The surface this nanobody covers on its target, a MoaD/ThiS family protein from Desulfurococcaceae, runs across several strands and onto a short hydrophobic helix. A loop bearing charged side chains borders it, as does the target's C-terminal tail.

Target sequence: MRGFIVTVIVRFYGVLRDIISEKLELEVSGGEIPFTDLVGELLRRHPVLGKYIMLTERGVEVRGVTVLVNGRHIVFLGGDKALIRSGDIIDILPPLHGG

Starting nanobody: QLQLQESGPGLVKPSETLSLTCTVSGGSVSSSDNYWGWIRQPPGKGLEWIGHIDYSGSTLYNPSLENRVTISVDTSKNQFSLKLSSVTAADTAVYYCARFTISDRGWFIIDVRGQGTLVTVSS

A model of the two together, with the target as the first chain:
């Protein structure tokens, strides 16, 4: 569907909540976007996330954070290639022990 | 080698606490760099991550469940456990215990998983 906007809610917990916010609402063009595109948008808006989530030539790399899409771990959904749809709720949880 | 086995009641009444134990054999729950946790699959739905605990007792829970979930370790019995309070029919699922490790790209991945146990919440 051309011209559609994907609206997603990204919620941050623990130390991530403190340095960014409790949640962000993101609008991205298209019907579905891959997780790598969401990460790119998050990093563009909040470069400080780069301490925990990075885009590299190998794809998305993390430093101990956990990413859930509607309560399901992103790894169960295809990782980098997981498709994010309008209405999805993304939870980003900090590392245990600051890891 | 490493094996995980779930145990606990298969039937729980609404409003009560679901309680499961995972017995670890062929390894130690006290090992560093390992995370011990639970996932579940409700009928007709995808896998849901519940949470995990490391050797030091630090926990991380699914935010949708965190006010009802406790994961703990008993090092003397080489076991870890799940308690989920105030259950409803929505908590009916196959529950799996698992060991999680961190991949070289930093993701938690399931290394070893139990066979799963069905827990039904019903009057």
């Amino acid at each position: 569907m051309r011209g559609f906007i994907v609206t997603v809610i990204v919620r941050f917990y623990g130390v991530l909540r403190d340095i960014i916010s409790e949640k962000l609402e993101l609008e991205v063009s298209g019907g579905e976007i891959p997780f790598t595109d969401l990460v790119g948008e998050l990093l563009r808006r909040h470069p400080v996330l780069g301490k925990y989530i990075m885009l590299t030539e190998r794809g998305v790399e993390v430093r101990g954070v956990t990413v859930l899409v509607n309560g399901r771990h992103i790894v169960f959904l295809g990782g980098d290639k997981a498709l994010i749809r309008s209405g999805d709720i993304i939870d980003i949880l900090p590392p245990l022990h600051g890891g | 080698q490493l094996q995980l086995q779930e145990s606990g009641p298969g039937l729980v009444k609404p409003s009560e606490t679901l309680s499961l134990t995972c017995t670890v054999s062929g390894g130690s729950v006290s090992s560093s760099d390992n995370y011990w946790g639970w996932i579940r699959q409700p009928p007709g739905k995808g896998l849901e991550w519940i949470g995990h605990i490391d050797y030091s007792g630090s926990t991380l829970y699914n935010p949708s469940l965190e006010n009802r979930v406790t994961i703990s370790v008993d090092t003397s019995k080489n076991q870890f456990s799940l308690k989920l309070s105030s259950v409803t029919a929505a908590d009916t699922a196959v529950y799996y215990c698992a060991r999680f490790t961190i991949s070289d790209r930093g993701w938690f991945i399931i290394d070893v998983r139990g066979q799963g146990t069905l827990v039904t919440v019903s009057s």

All structures and changes in binding described here are computed predictions, not measurements. Residues are numbered sequentially along each chain, not by an antibody scheme. Each variant is made from the current lead, initially the starting nanobody.

Q: How would you characterise the binding outcome of R105H?

A: Binding is predicted to be impaired. In the binder's CDR3, Arg105 forms a salt bridge with target Asp80, lies against Arg58 and Glu61, and hydrogen-bonds to the target backbone at Arg58, Val60 and Val62. Histidine, shorter and mostly neutral, probably cannot reproduce this network, though the variant cannot be placed reliably on the target.

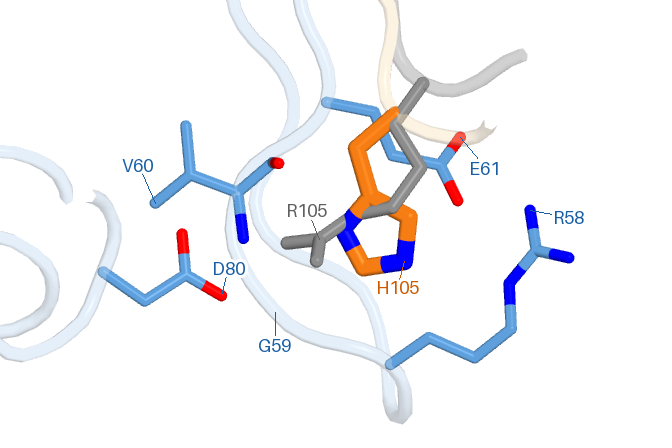
R105H is shown with the old side chain in gray, the new one in orange, and target residues including Arg58, Glu61 and Asp80 in blue. Only one of the repeated predictions is pictured each time, with dashes for its possible hydrogen bonds; some don't hold up in repeat predictions, and the text doesn't count them.

Q: What does Y35V/G106A/W107Y/I110L do to the interaction with the target?

A: It greatly loosens the predicted interaction. In the lead, CDR3's Trp107 nestles among target Phe35, Val60, Val62, Val67, Ile74 and Val75. Binder Tyr35 meets target Leu96, and binder Ile110 meets target Phe76. Shrinking the tryptophan could underfill its pocket, but with no trustworthy model of this complex and four simultaneous mutations, none can be singled out.

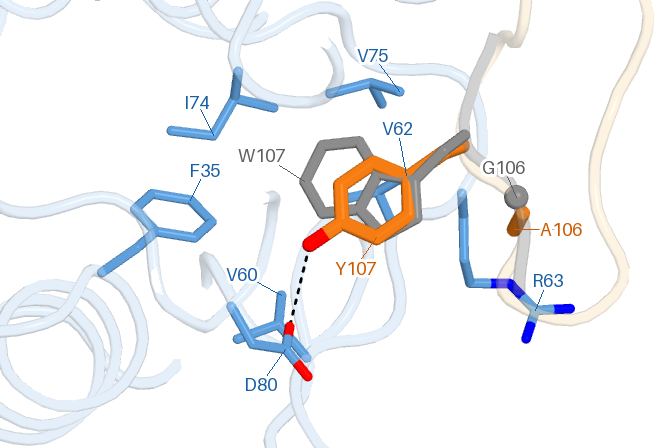
W107Y/G106A is shown with target residues including Phe35, Val60, Val62, Ile74 and Val75.

Q: Is the F108M variant a stronger binder than the current lead, or a weaker one?

A: Neither; it is predicted to bind about equally. CDR3's Phe108 only grazes target Gly64, Thr66, His73 and Val75, so its ring may contribute little. Methionine here gains a backbone hydrogen bond to target His73 without evident benefit, and the mutation is not kept.

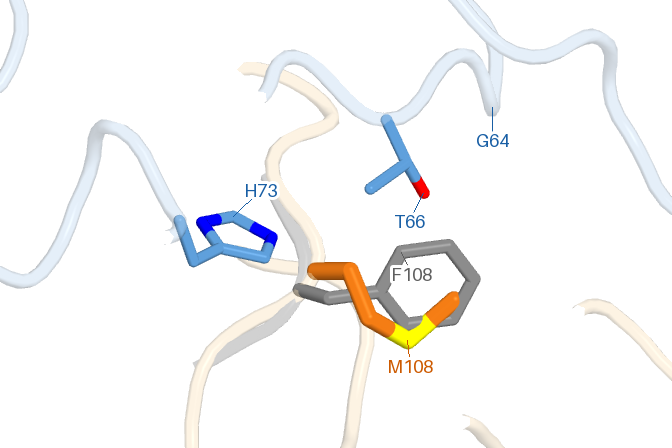
F108M is shown beside target Gly64, Thr66 and His73.

Q: Does the G106E variant outperform the current lead at binding?

A: No, it is predicted to underperform badly. CDR3's Gly106 sits just within reach of target Val62 and Gly64. Glutamate may crowd that spot or disfavor a loop shape that glycine allows, although the variant's placement is too uncertain to tell.

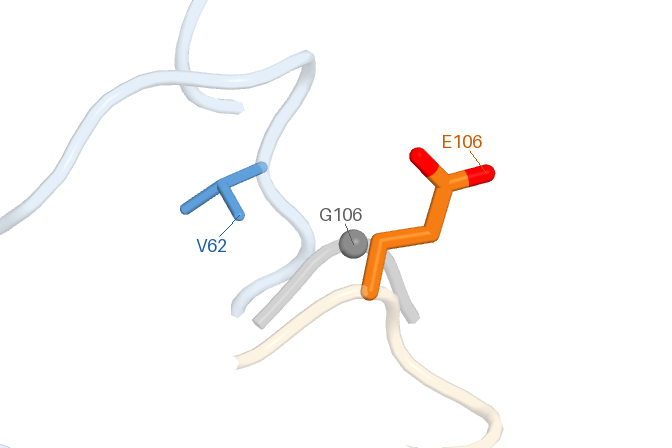
G106E is shown beside target Val62.

Q: If we swap in S56Y, does the binder hold onto the target any differently?

A: Not really; the modelled hold is much as before. CDR2's Ser56 hydrogen-bonds to His97 in the target's tail, whereas tyrosine finds no lasting contact. That bond therefore seems dispensable, and the lead stays as it is.

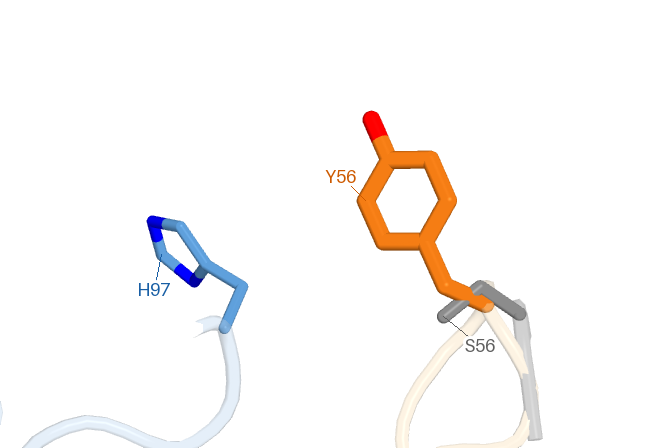
S56Y is shown beside target His97.

Q: Up, down, or flat: how does D54A/S56Y/D104Q/R105V affect binding?

A: Down, by prediction. The mutations remove the side chains that link binder Asp54 and Ser56 to target His97, binder Asp104 to target Arg58, and binder Arg105 to target Asp80. No dependable binding arrangement emerges. Losing the arginine is a plausible cause, given R105H, but it is not isolated here.

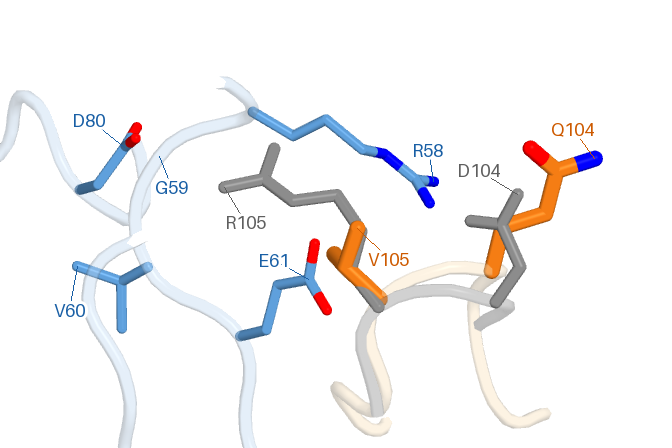
D104Q/R105V is shown with target residues including Arg58, Glu61 and Asp80.

Q: What is the binding outcome of L60N/I102E/F108L/I110V?

A: Predicted binding improves, and this variant becomes the current lead. In CDR2, Asn60 keeps leucine's contacts with target Leu93 and Leu96 and adds a hydrogen bond to the backbone of target Pro94, something a leucine side chain cannot offer.

In CDR3, Val110 still meets target Phe76, Leu108 only brushes target His73, and position 102 still has no stable contact. Binder Arg105 loses its bond to the target's Val60 backbone. The new hydrogen bond is an attractive explanation, but the gain belongs to the four mutations together.

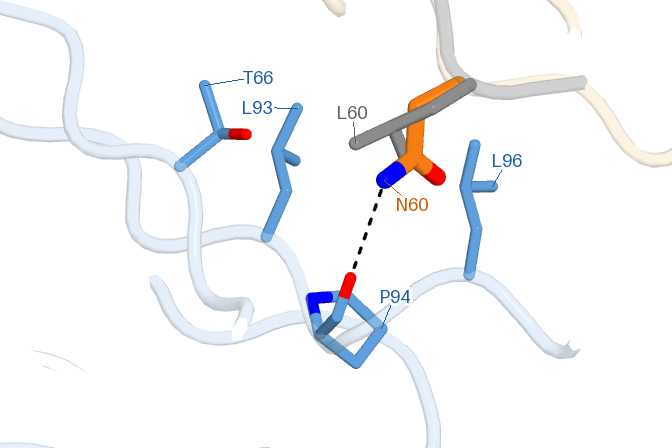
L60N is shown with target Thr66, Leu93, Pro94 and Leu96.

Q: What does I109D do to the interaction with the target?

A: It tightens the predicted interaction substantially and is carried into the current lead. Both isoleucine and aspartate at this CDR3 position rest against target Val75, and neighboring binder Leu108 gains a backbone hydrogen bond to target His73. Aspartate may help the loop settle, but F108M gains a similar bond without benefit, so the contacts do not fully explain so large an effect.

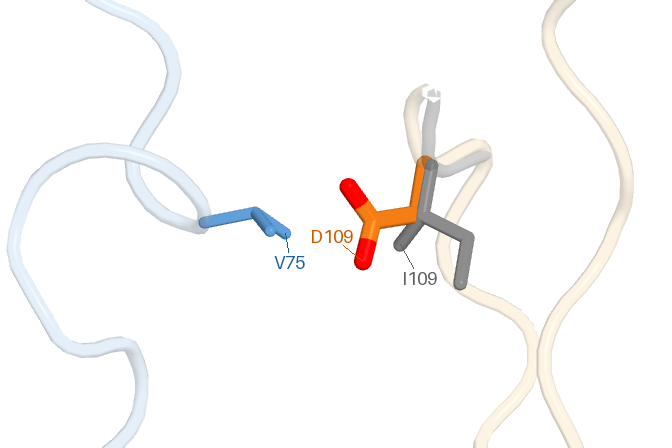
I109D is shown beside target Val75.

Q: Which better describes Y35T/N60Q/R105Y/G106A: a stronger binder than the current lead, or a weaker one?

A: A much weaker one, as computed. Binder Tyr105 lacks arginine's salt bridge to target Asp80, and the small Thr35 in CDR1 scarcely reaches target Leu96. Binder Gln60 preserves asparagine's contacts and adds a hydrogen bond to target Thr66, while binder Ala106 presses against target Val62. Added contacts evidently need not add up to a better design.

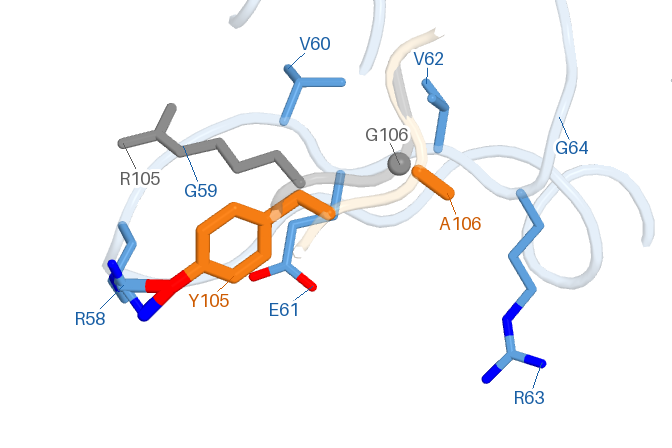
R105Y/G106A is shown along the target stretch from Arg58 to Gly64.

Q: Does the W107R variant bind better than the current lead?

A: No, it is expected to bind far worse. The binder's Trp107 fills the hydrophobic pocket that includes target Phe35, Val62 and Ile74, and with arginine there is no convincing model of the complex. Replacing a broad aromatic ring with a flexible, charged chain likely sacrifices packing and makes burial costly.

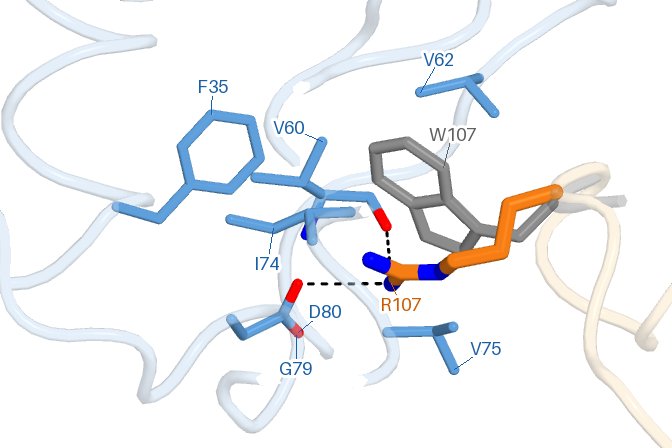
W107R is shown with target residues including Phe35, Val60, Val62, Ile74 and Val75.

Q: With D54G/N60D/G106S/D109I swapped in, does the binder's hold change?

A: Yes, it is predicted to lose much of its hold. In the current lead, binder Asp54 lies against target Leu96, and binder Asn60 bonds to the target's Pro94 backbone. A charged aspartate at 60 could not donate that hydrogen bond. The variant also reverses I109D and replaces binder Gly106, leaving several suspects and no reliable structure to separate them.

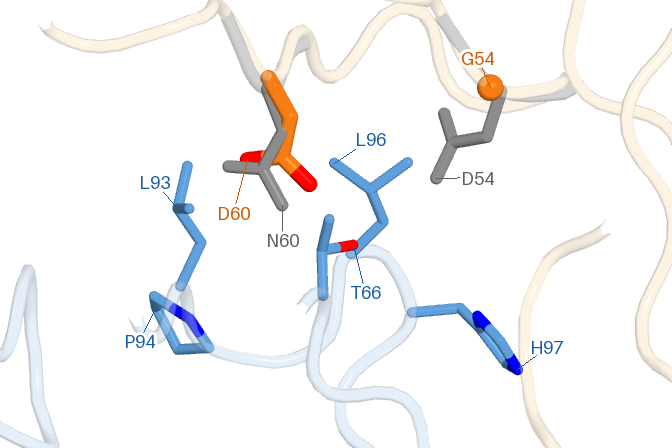
D54G/N60D is shown with target Thr66, Leu93, Pro94, Leu96 and His97.

Q: Does binding go up, go down, or stay flat with N34Y/N60L/S103D/D109N?

A: It stays about flat in the prediction, so the lead is retained. Binder Leu60 gives up the bond to target Pro94, binder Asn109 only skims target Val75, and binder Leu108 loses its bond to target His73. Binder positions 34 and 103 have no steady contact before or after. The contacts do not explain why these losses are tolerated.

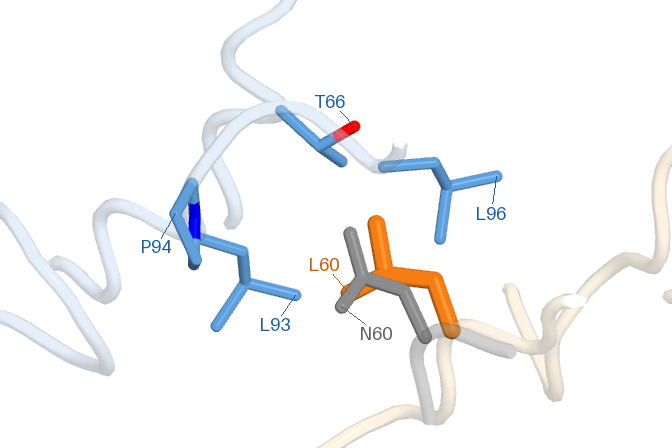
N60L is shown with target Thr66, Leu93, Pro94 and Leu96.

Q: How would you describe the binding outcome of L108P?

A: Computed binding is impaired. The backbone hydrogen bond from this CDR3 position to target His73 survives, but binder Arg105 now sits close to the likewise positive target Arg58. Proline's rigid ring may reshape the loop enough to introduce repulsion a few residues away.

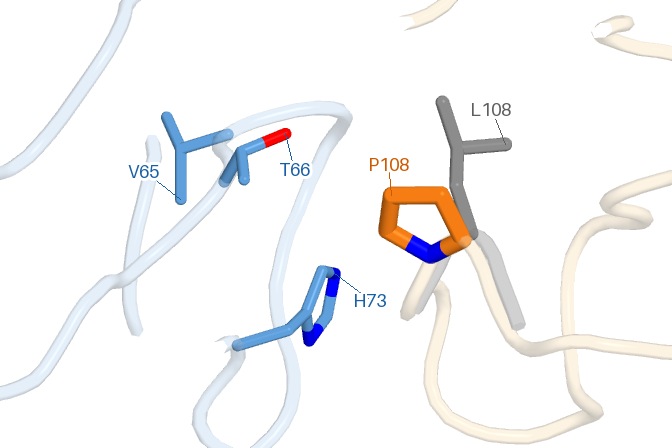
L108P is shown beside target Val65, Thr66 and His73.

Q: What effect does R105F have on the interaction?

A: It loosens the modelled interaction. Like arginine, binder Phe105 lies against target Arg58 and Glu61 and pairs backbone to backbone with target Val62. It loses the salt bridge to target Asp80 and the hydrogen bond to the target's Arg58 backbone, suggesting that bulk cannot substitute for arginine's charged, hydrogen-bonding tip.

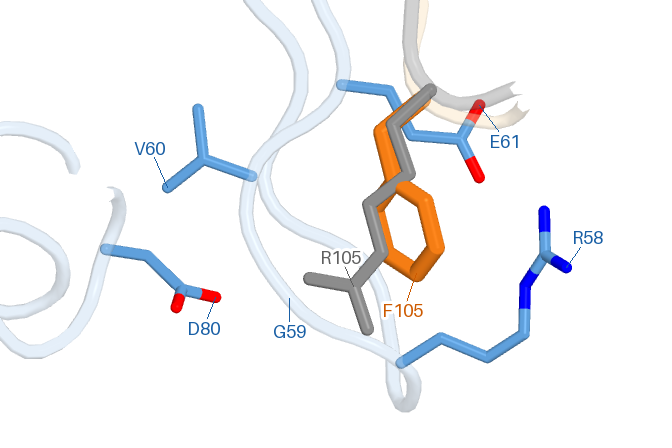
R105F is shown with target residues including Arg58, Glu61 and Asp80.

Q: Is Y55D/T59S/R105S/G106Y a stronger or a weaker binder than the current lead?

A: A far weaker one, by prediction. In CDR2, Asp55 loses tyrosine's contact with target His97, while position 59 remains at the fringe of target Leu96. In CDR3, Ser105 no longer engages target Arg58 or Asp80, and Tyr106 leans on target Val62. Binder Asn60 also slips away from target Leu93, hinting that the combined changes shift the fit more widely.

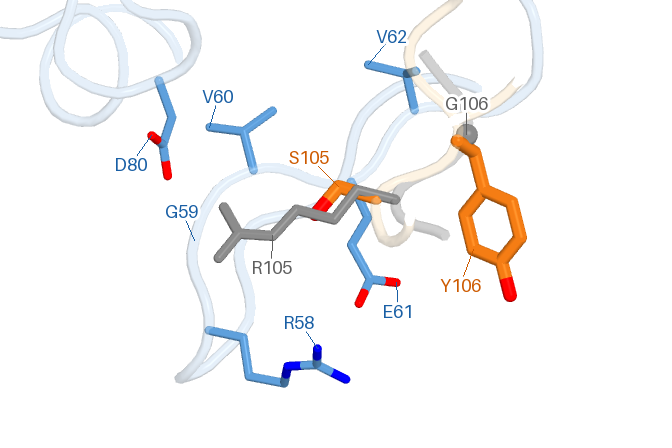
R105S/G106Y is shown with target residues including Arg58, Glu61, Val62 and Asp80.

Q: Does D54E/Y55P/G106M/D109L outperform the current lead?

A: No, its predicted binding falls far short. In the lead, binder Asp54, Tyr55 and Asp109 touch target Leu96, His97 and Val75, respectively; the variant's contacts cannot be modelled with confidence. Proline might distort CDR2, methionine might crowd the glycine's place beside target Val62, and losing binder Asp109 might undo the earlier gain.

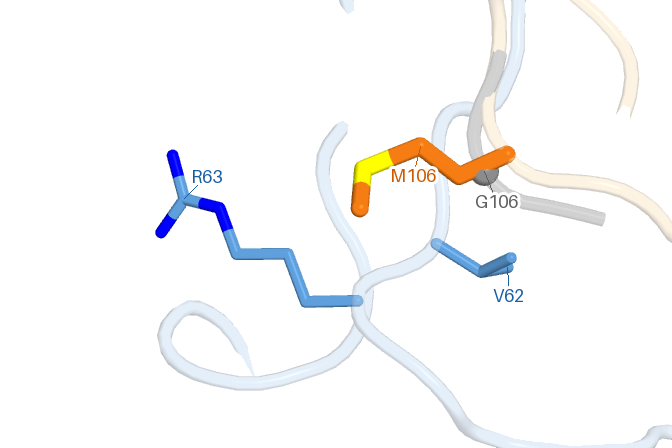
G106M is shown beside target Val62 and Arg63.

Q: If we swap in N60I/L108F/D109N/V110I, does the binder hold on any differently?

A: Yes, its predicted hold is much weaker. Binder Ile60 lacks the bond to target Pro94, binder Phe108 trades the bond to target His73 for glancing contacts, and binder Asn109 hardly reaches target Val75. Binder Ile110 still meets target Phe76, and binder Arg105 regains its bond to target Val60. Since N34Y/N60L/S103D/D109N tolerates similar losses, the bulkier side chains at 108 and 110 or the branching of isoleucine at 60 may matter.

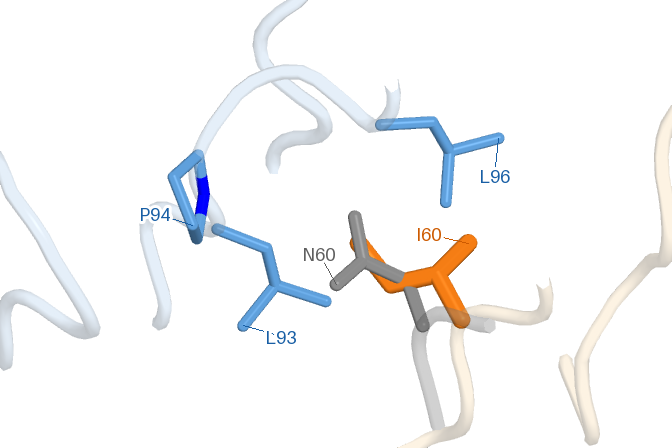
N60I is shown with target Leu93, Pro94 and Leu96.

The best design overall is the current lead, carrying L60N/I102E/F108L/I109D/I110V. It is predicted to bind far better than the starting nanobody, with moderate confidence in its modelled interface.

Final sequence: QLQLQESGPGLVKPSETLSLTCTVSGGSVSSSDNYWGWIRQPPGKGLEWIGHIDYSGSTNYNPSLENRVTISVDTSKNQFSLKLSSVTAADTAVYYCARFTESDRGWLDVDVRGQGTLVTVSS

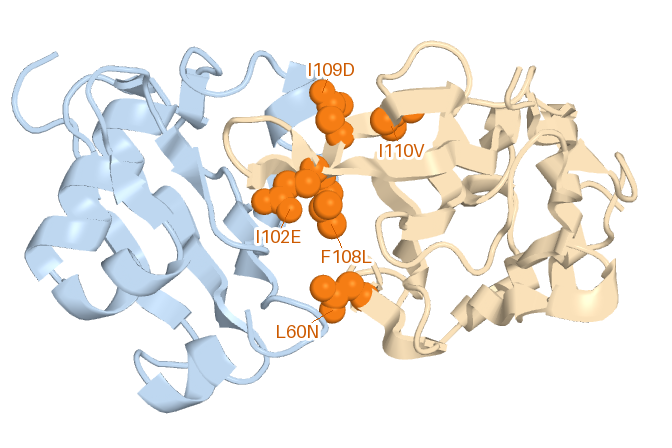
The whole final complex is shown with the target in pale blue, the binder in pale orange, and side chains that differ from the start as orange spheres.

Against this target, the predictions favor a binder anchored by CDR3: arginine at 105 to reach target Asp80, glycine at 106, and tryptophan at 107 to fill the hydrophobic pocket. Aspartate at binder position 109 is the one gain traced to a single mutation. Asn60, Glu102, Leu108 and Val110 in the binder are supported as a group, with the asparagine able to bond to the backbone of the target's tail.

The modelled interface also draws on the nanobody's framework, which no variant tests: Ile39 and Leu47 cover target Phe76, and Trp49 lies across target Leu68 and Leu93. There is more apparent latitude at binder position 56, and at 108, where methionine can replace phenylalanine.

In the binder, the predictions argue against a positive charge at 107, proline at 108, and trading Arg105 for an uncharged side chain. They also favor leaving Gly106 alone: every variant that gives it a side chain is predicted to bind far worse, though only glutamate is tested by itself.